# Substitutions in a minibinder against a carboxymuconolactone decarboxylase family protein

How does a small protein cover a surface that mixes greasy side chains with charged ones? This largely helical site on a carboxymuconolactone decarboxylase family protein from Actinomycetota presents both. Burying nonpolar groups is generally favorable, while taking water away from a charge costs energy that a new partner must repay.

Target sequence: MSRLRLLEHDEAPLAARTIYAADGTASALKRSLANAPDILETLLPFLGQIFDEGAVDLTTKELVVVRVSRLNACAYCLASHRPIALESGLPEQHVAAICDERPLDLLPDRERTIVEWVDAYVLDPGGISDELVARVLDHLRDDQLVELAVLIGATALLNHYCTAFDIPAGG

Starting minibinder, 82 residues: QTYLLPIHVFLFVMRRLAKRIKKRNGIDNEEGDAEAFAEALSLYDIELEYDEKEGRLFASVTPKSDDALDDIKDVLSILERI

Computed backbone of the complex, before any changes:
Amino acid sequence: MSRLRLLEHDEAPLAARTIYAADGTASALKRSLANAPDILETLLPFLGQIFDEGAVDLTTKELVVVRVSRLNACAYCLASHRPIALESGLPEQHVAAICDERPLDLLPDRERTIVEWVDAYVLDPGGISDELVARVLDHLRDDQLVELAVLIGATALLNHYCTAFDIPAGG
Amino acid sequence: QTYLLPIHVFLFVMRRLAKRIKKRNGIDNEEGDAEAFAEALSLYDIELEYDEKEGRLFASVTPKSDDALDDIKDVLSILERI
């Protein structure tokens, strides 16, 4: 049960009304954010941009989102993104590996390096070695790495928000 | 159909529509950004409205064609998935 009020279409300010589909539905996340329309107005387009395809392909973005959500133990975000990761083209064995605390040996070098960097970024950003950064940059351009770093932060923002306020999965 | 969009949402939508125009024209570089943005704006009737109750600027966006309607629906669906 959500710790925040979840605004319905009739309750929401004009600034928030775009979050609702034609049938009046919206995710619980967006319905909770409608309580702060100034934040919603700038946050929603940012989330739209960072979670959509950009310099980094959607499959790689979903790998990162699922891994960050696992590290932060966000049930809402895992329930939402685990199926999306599979639909984006991640093999089921890869999704299982990144969601578990298991060796990542089955992942290709690129994906394993990205996950290793994600873990370091989330758990100990001040301790990221020059060697790890160099290995990541063998696989990714600077703009791609910036985009992934920002994606990690956006994912963590939502992980903490949804967990702290018991935002229900699927609305 | 007319969409009432807060200004930051409107800017996001127009940028995405311009990107779709460049992709349709086979342009994948920075050239033509201003032209694509101008073209995107031309496909919609746009009025800026200030709402005193909310203290907020909105864009009122009406597609001029069925294709423009389909395009803005597709772009808005990005935000529906959040």

All structures and binding outcomes here are computed estimates, not measurements. Each candidate is made from the current lead and compared with it, beginning with the starting design. Substituted positions always belong to the binder.

## I to V at position 78

The predicted effect of I to V at position 78 on binding is essentially no change. In the binder's third helix, I78 rests against target G48 and D52. Valine, one carbon smaller, reaches only G48. Elsewhere, contacts form with target T18 and I19 while the one with F51 disappears, so gains may offset losses. The starting design remains the current lead.

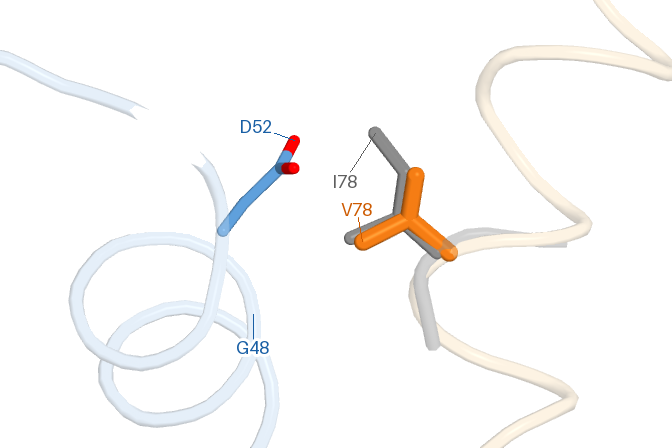
I to V at position 78 beside target G48 and D52, with the old side chain gray, the new one orange and target residues blue. These views use one predicted model apiece and draw its polar contacts as dashes; only those that persist from model to model count as bonds in the text.

## P to K at position 6, H to L at position 8, L to E at position 79

Modelled with the target, this candidate is seemingly a far weaker binder. In the current lead, P6 lies against target A15 and E41, H8 hydrogen-bonds to target E41, and L79 covers target L44. The candidate cannot be placed reliably, so its contacts are unknown. Putting charges at nonpolar contacts is a plausible cause, but no single substitution can be blamed. None is kept.

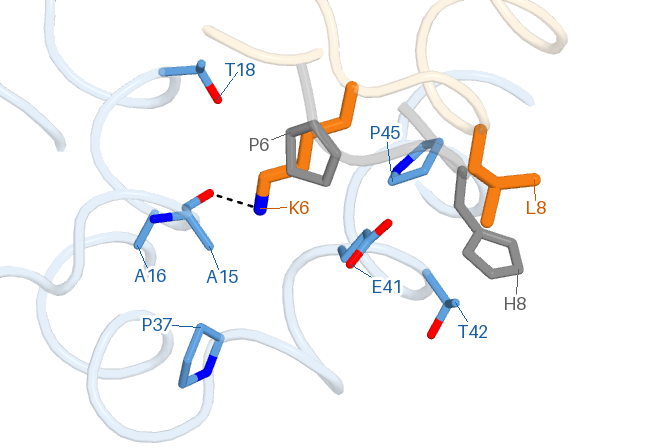
P to K at position 6 and H to L at position 8, near target A15, E41 and T42.

## H to Q at position 8, F to L at position 12, E to R at position 80

Per the model, these substitutions probably impair recognition severely. In the binder's first helix, Q8 lacks histidine's side-chain hydrogen bond to target E41. Binder F12 spans target P45, G48 and Q49, whereas leucine reaches only P45. In the third helix, R80 adds hydrogen bonds to the backbone of target T18 and Y20, but new contacts do not guarantee a net gain. The set is dropped.

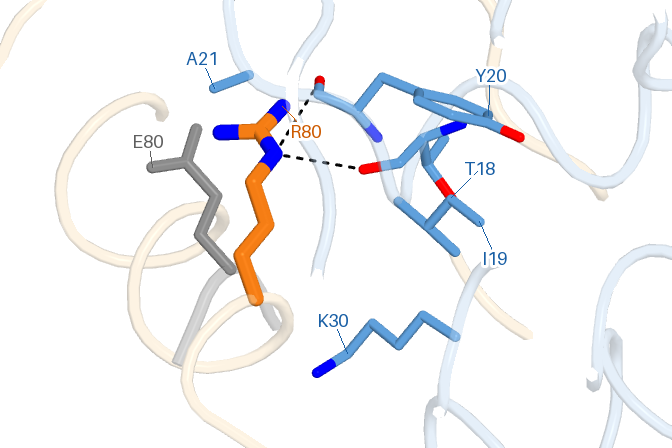
E to R at position 80, with target T18, I19, Y20, A21 and K30.

## L to K at position 4, P to F at position 6, R to K at position 56

With these strand substitutions, the binder is expected to grip the target less well. Position 4 only grazes the target either way. Binder K56 preserves arginine's salt bridges to target D38 and E41 but leaves A15. Binder F6 adds contact with target L40, yet the backbone of binder I7 and H8 stops hydrogen-bonding to target E41. That loss may matter, though the substitutions' effects cannot be separated. The current lead stands.

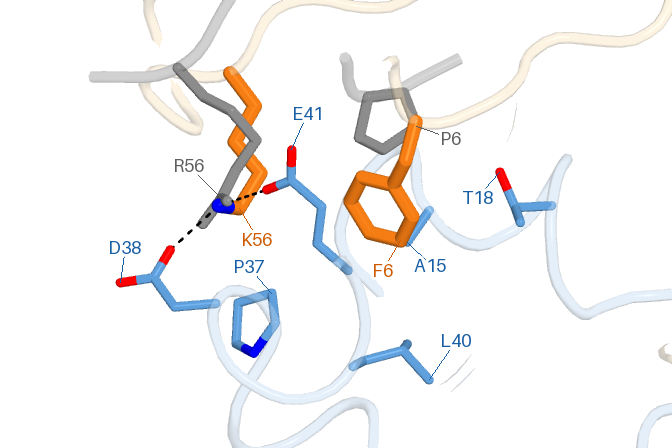
P to F at position 6 and R to K at position 56, near target A15, D38, L40 and E41.

## E to P at position 30

For the binder carrying E to P at position 30, predicted association is favored over the current lead. Neither residue at this second-helix position makes steady contact with the target. Binder L4 and V9 gain packing against target T18 and I19, and binder I82 leaves target F51. The same shifts accompany the neutral valine at position 78, so the contacts do not explain the gain. This candidate becomes the current lead.

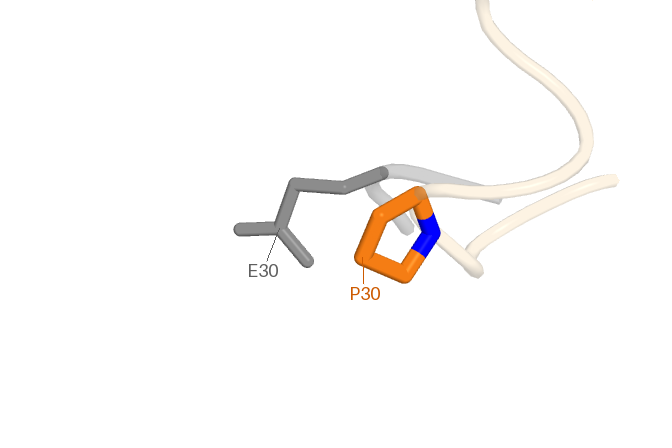
E to P at position 30, with no target residue close enough to draw.

## F to I at position 58

With F to I at position 58, the binder underperforms the current lead in the prediction. From the third strand, F58 covers target L14 and A15. Isoleucine touches only L14, and binder L4 loses its own contact there. Both side chains are hydrophobic, which suggests that the ring's reach and shape matter too. F58 stays.

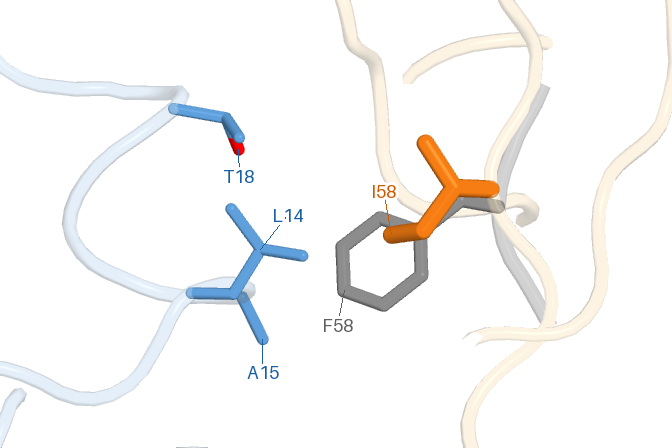
F to I at position 58, with target L14, A15 and T18.

## L to I at position 4, L to F at position 5, I to T at position 82

The computed verdict on this combination is a large loss of binding. In the first strand, I4 gives up leucine's packing and backbone hydrogen bond with target T18, although binder F5 now leans on that residue. At the binder's end, T82 trades contacts with target S27 and L44 for K30 and F51, keeping L47. A polar hydroxyl may suit this greasy patch poorly, but the strand substitutions could also be responsible. All are discarded.

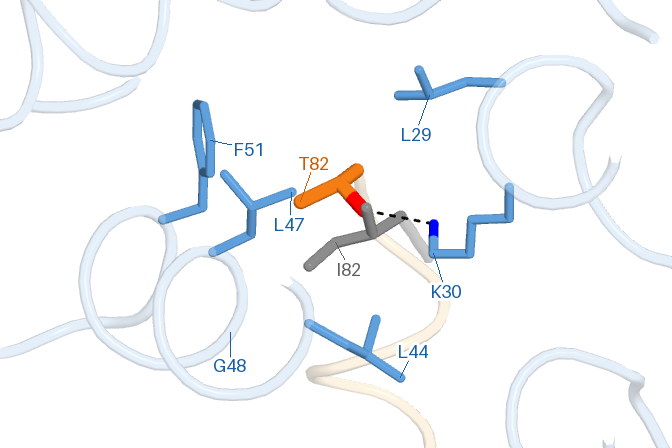
I to T at position 82, near target K30, L44, L47 and F51.

## E to Q at position 80

In the modelled complex, the variant with E to Q at position 80 seems no different as a binder. Either residue hydrogen-bonds to target K30 through its own backbone, which probably explains why removing the side-chain charge matters little. E80 is retained.

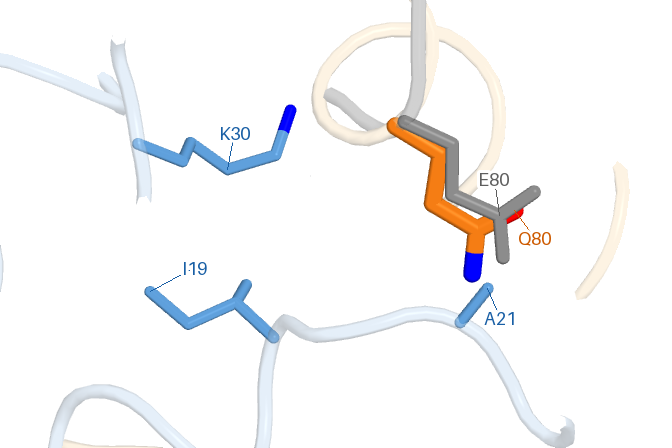
E to Q at position 80, with target I19, A21 and K30.

## L to I at position 5

According to the model, L to I at position 5 probably weakens recognition. Binder L5 only brushes target T18, and isoleucine has no steady contact, while binder E80 gains one with target A21. These small changes hardly explain the result; branching nearer the backbone may alter how the first strand sits. L5 stays.

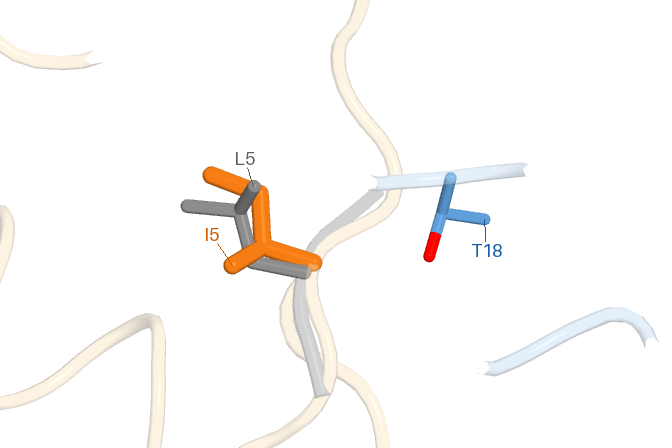
L to I at position 5, beside target T18.

## P to D at position 30

With P to D at position 30, the binder is predicted to grip about as well as before. Neither residue steadily touches the target. Aspartate is acidic like the original glutamate, yet matches proline, so neither proline's rigidity nor charge removal readily accounts for the earlier gain. P30 is carried forward.

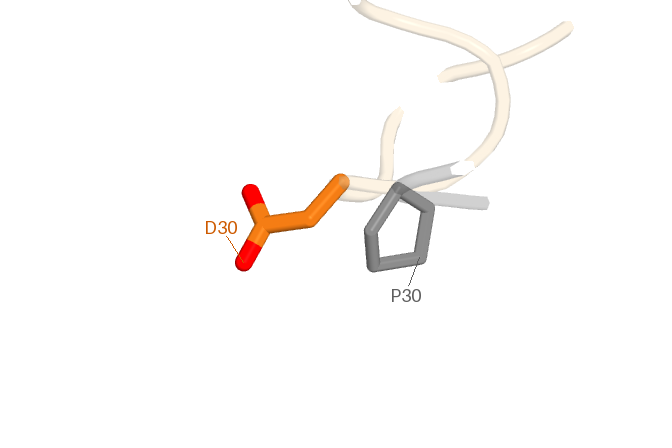
P to D at position 30, with no target residue near enough to show.

## Q to S at position 1, H to Q at position 8, K to M at position 22

For this candidate, computed association is on par with the current lead. Positions 1 and 22 have no steady target contact before or after. Binder Q8 keeps the backbone hydrogen bond to target E41 but loses the side-chain bond and the packing against target T42. Histidine therefore looks dispensable, although a new hydrogen bond from binder R16 to target Q49 may compensate. The current lead is unchanged.

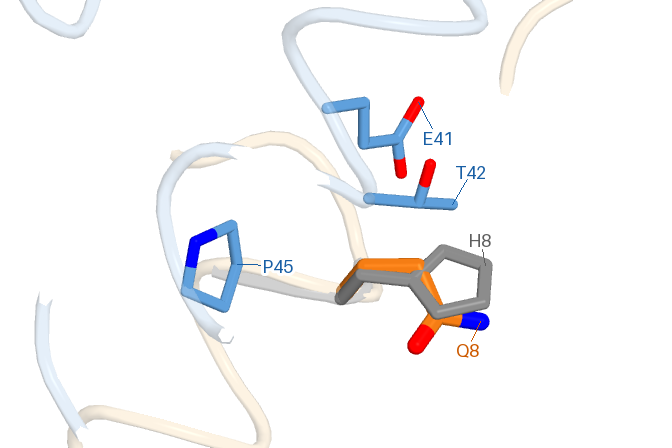
H to Q at position 8, with target E41, T42 and P45.

## F to E at position 58

With F to E at position 58, predicted performance falls far below the current lead. Glutamate keeps none of the ring's packing on target L14 and A15. Binder E54 also loses its hydrogen bond to the backbone of target A15, and packing against target T18 and I19 lapses. Together with the milder loss for isoleucine, this suggests that nonpolar coverage here supports the surrounding interface. F58 stays.

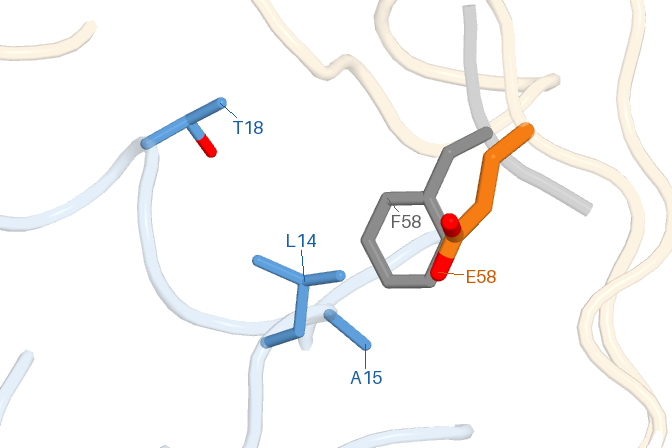
F to E at position 58, with target L14, A15 and T18.

## P to S at position 6

The binding prediction for P to S at position 6 is a loss. Serine still touches target E41 but no longer A15. As in the candidate with phenylalanine here, binder I7 and H8 lose their backbone hydrogen bonds to target E41. Proline's restricted backbone may position the start of the first helix for those bonds. New hydrogen bonds to target Q49 and E53 apparently do not compensate, and P6 is kept.

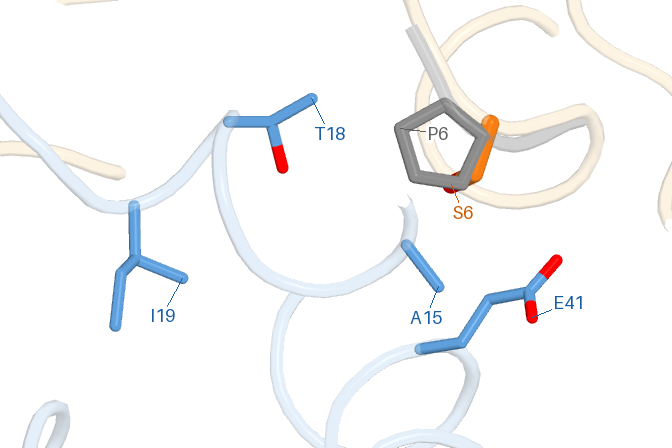
P to S at position 6, with target A15, T18, I19 and E41.

## L to V at position 4, F to L at position 12, R to Y at position 15

This variant, as modelled, appears to be a much weaker binder. Binder V4 holds target T18 but loses L14, while position 15 only skims target Q49 either way. Binder L12 again fails to reach target G48 and Q49. Glycine leaves a helix surface open for a flat ring, so losing F12 is a reasonable suspect, though it is not tested alone. Nothing is carried forward.

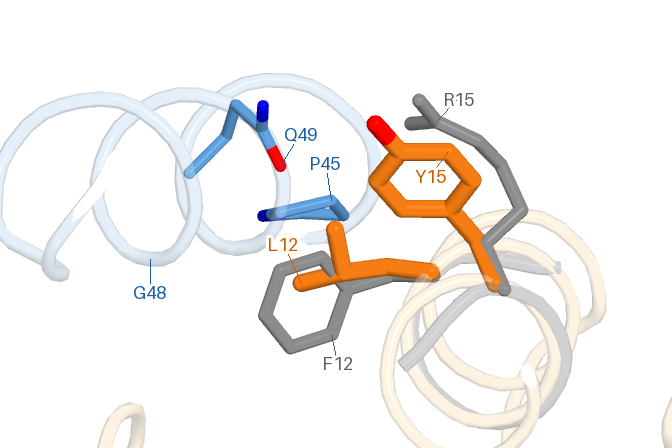
F to L at position 12 and R to Y at position 15, with target P45, G48 and Q49.

## R to E at position 56

Per the model, R to E at position 56 probably impairs recognition. From the third strand, R56 lies against target A15 and P37 and forms salt bridges with D38 and E41. Glutamate instead puts a negative charge beside those acids. Repulsion is the likely cost, and binder E54 also loses part of its hold on target P13 and L14. R56 stays.

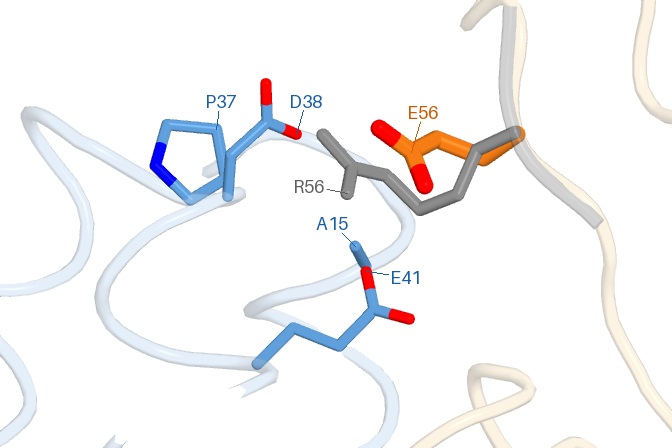
R to E at position 56, with target A15, P37, D38 and E41.

## Y to H at position 3, H to Q at position 8, A to G at position 34

With these substitutions, the binder is expected to grip the target better. Position 3 in the first strand and position 34 in the second helix make no steady target contact before or after. Binder Q8 again keeps the backbone bond to target E41 without the side-chain bond, and binder R16 gains a hydrogen bond to the backbone of target E53. That bond also appears in losing candidates, so the contacts leave the gain unexplained. The whole set enters the current lead.

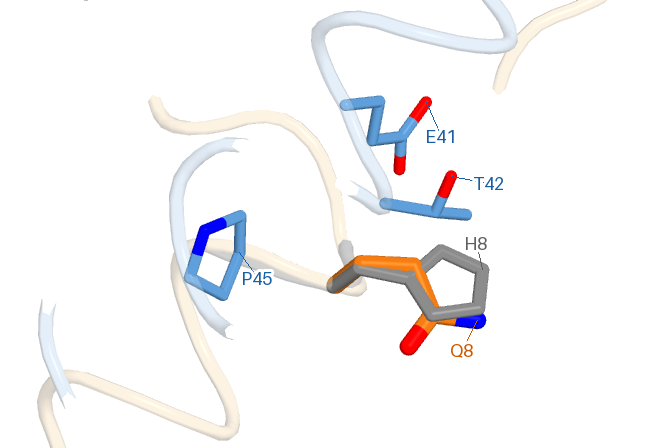
H to Q at position 8, near target E41, T42 and P45.

## The final design and what this target wants

The best design overall carries Y to H at position 3, H to Q at position 8, E to P at position 30 and A to G at position 34. It is predicted to bind better than the start, with a confidently modelled interface.

Final sequence: QTHLLPIQVFLFVMRRLAKRIKKRNGIDNPEGDGEAFAEALSLYDIELEYDEKEGRLFASVTPKSDDALDDIKDVLSILERI

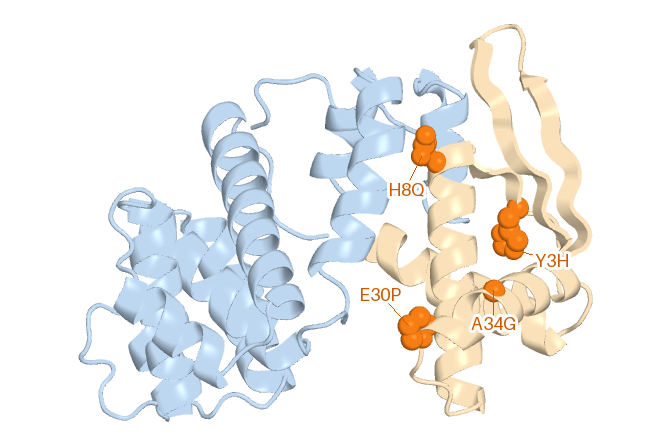
The final complex, with the target pale blue, the binder pale orange and side chains that differ from the start as orange spheres.

The predictions favor nonpolar coverage combined with partners for the target's acids. Single substitutions support phenylalanine at binder position 58 over target L14 and A15, a positive side chain at binder position 56 beside target D38 and E41, and proline at binder position 6, just before the backbone that bonds to target E41. They also prefer leucine to isoleucine at position 5, for unclear reasons.

Combined substitutions suggest, less firmly, keeping an aromatic ring at binder position 12 against target P45, G48 and Q49, leucine at position 4, and hydrophobic residues at positions 79 and 82 by target L44. Binder R16 pairs with target D52, and binder E54 bonds to the backbone of target L14 and A15, though neither is varied. Positions 8, 78 and 80 appear to tolerate modest changes, and positions without direct contact, such as 30, are worth exploring.

The predictions disfavor acids at binder positions 56 and 58, replacement of the proline before the first helix, and smaller side chains where the binder's aromatic rings cover the target.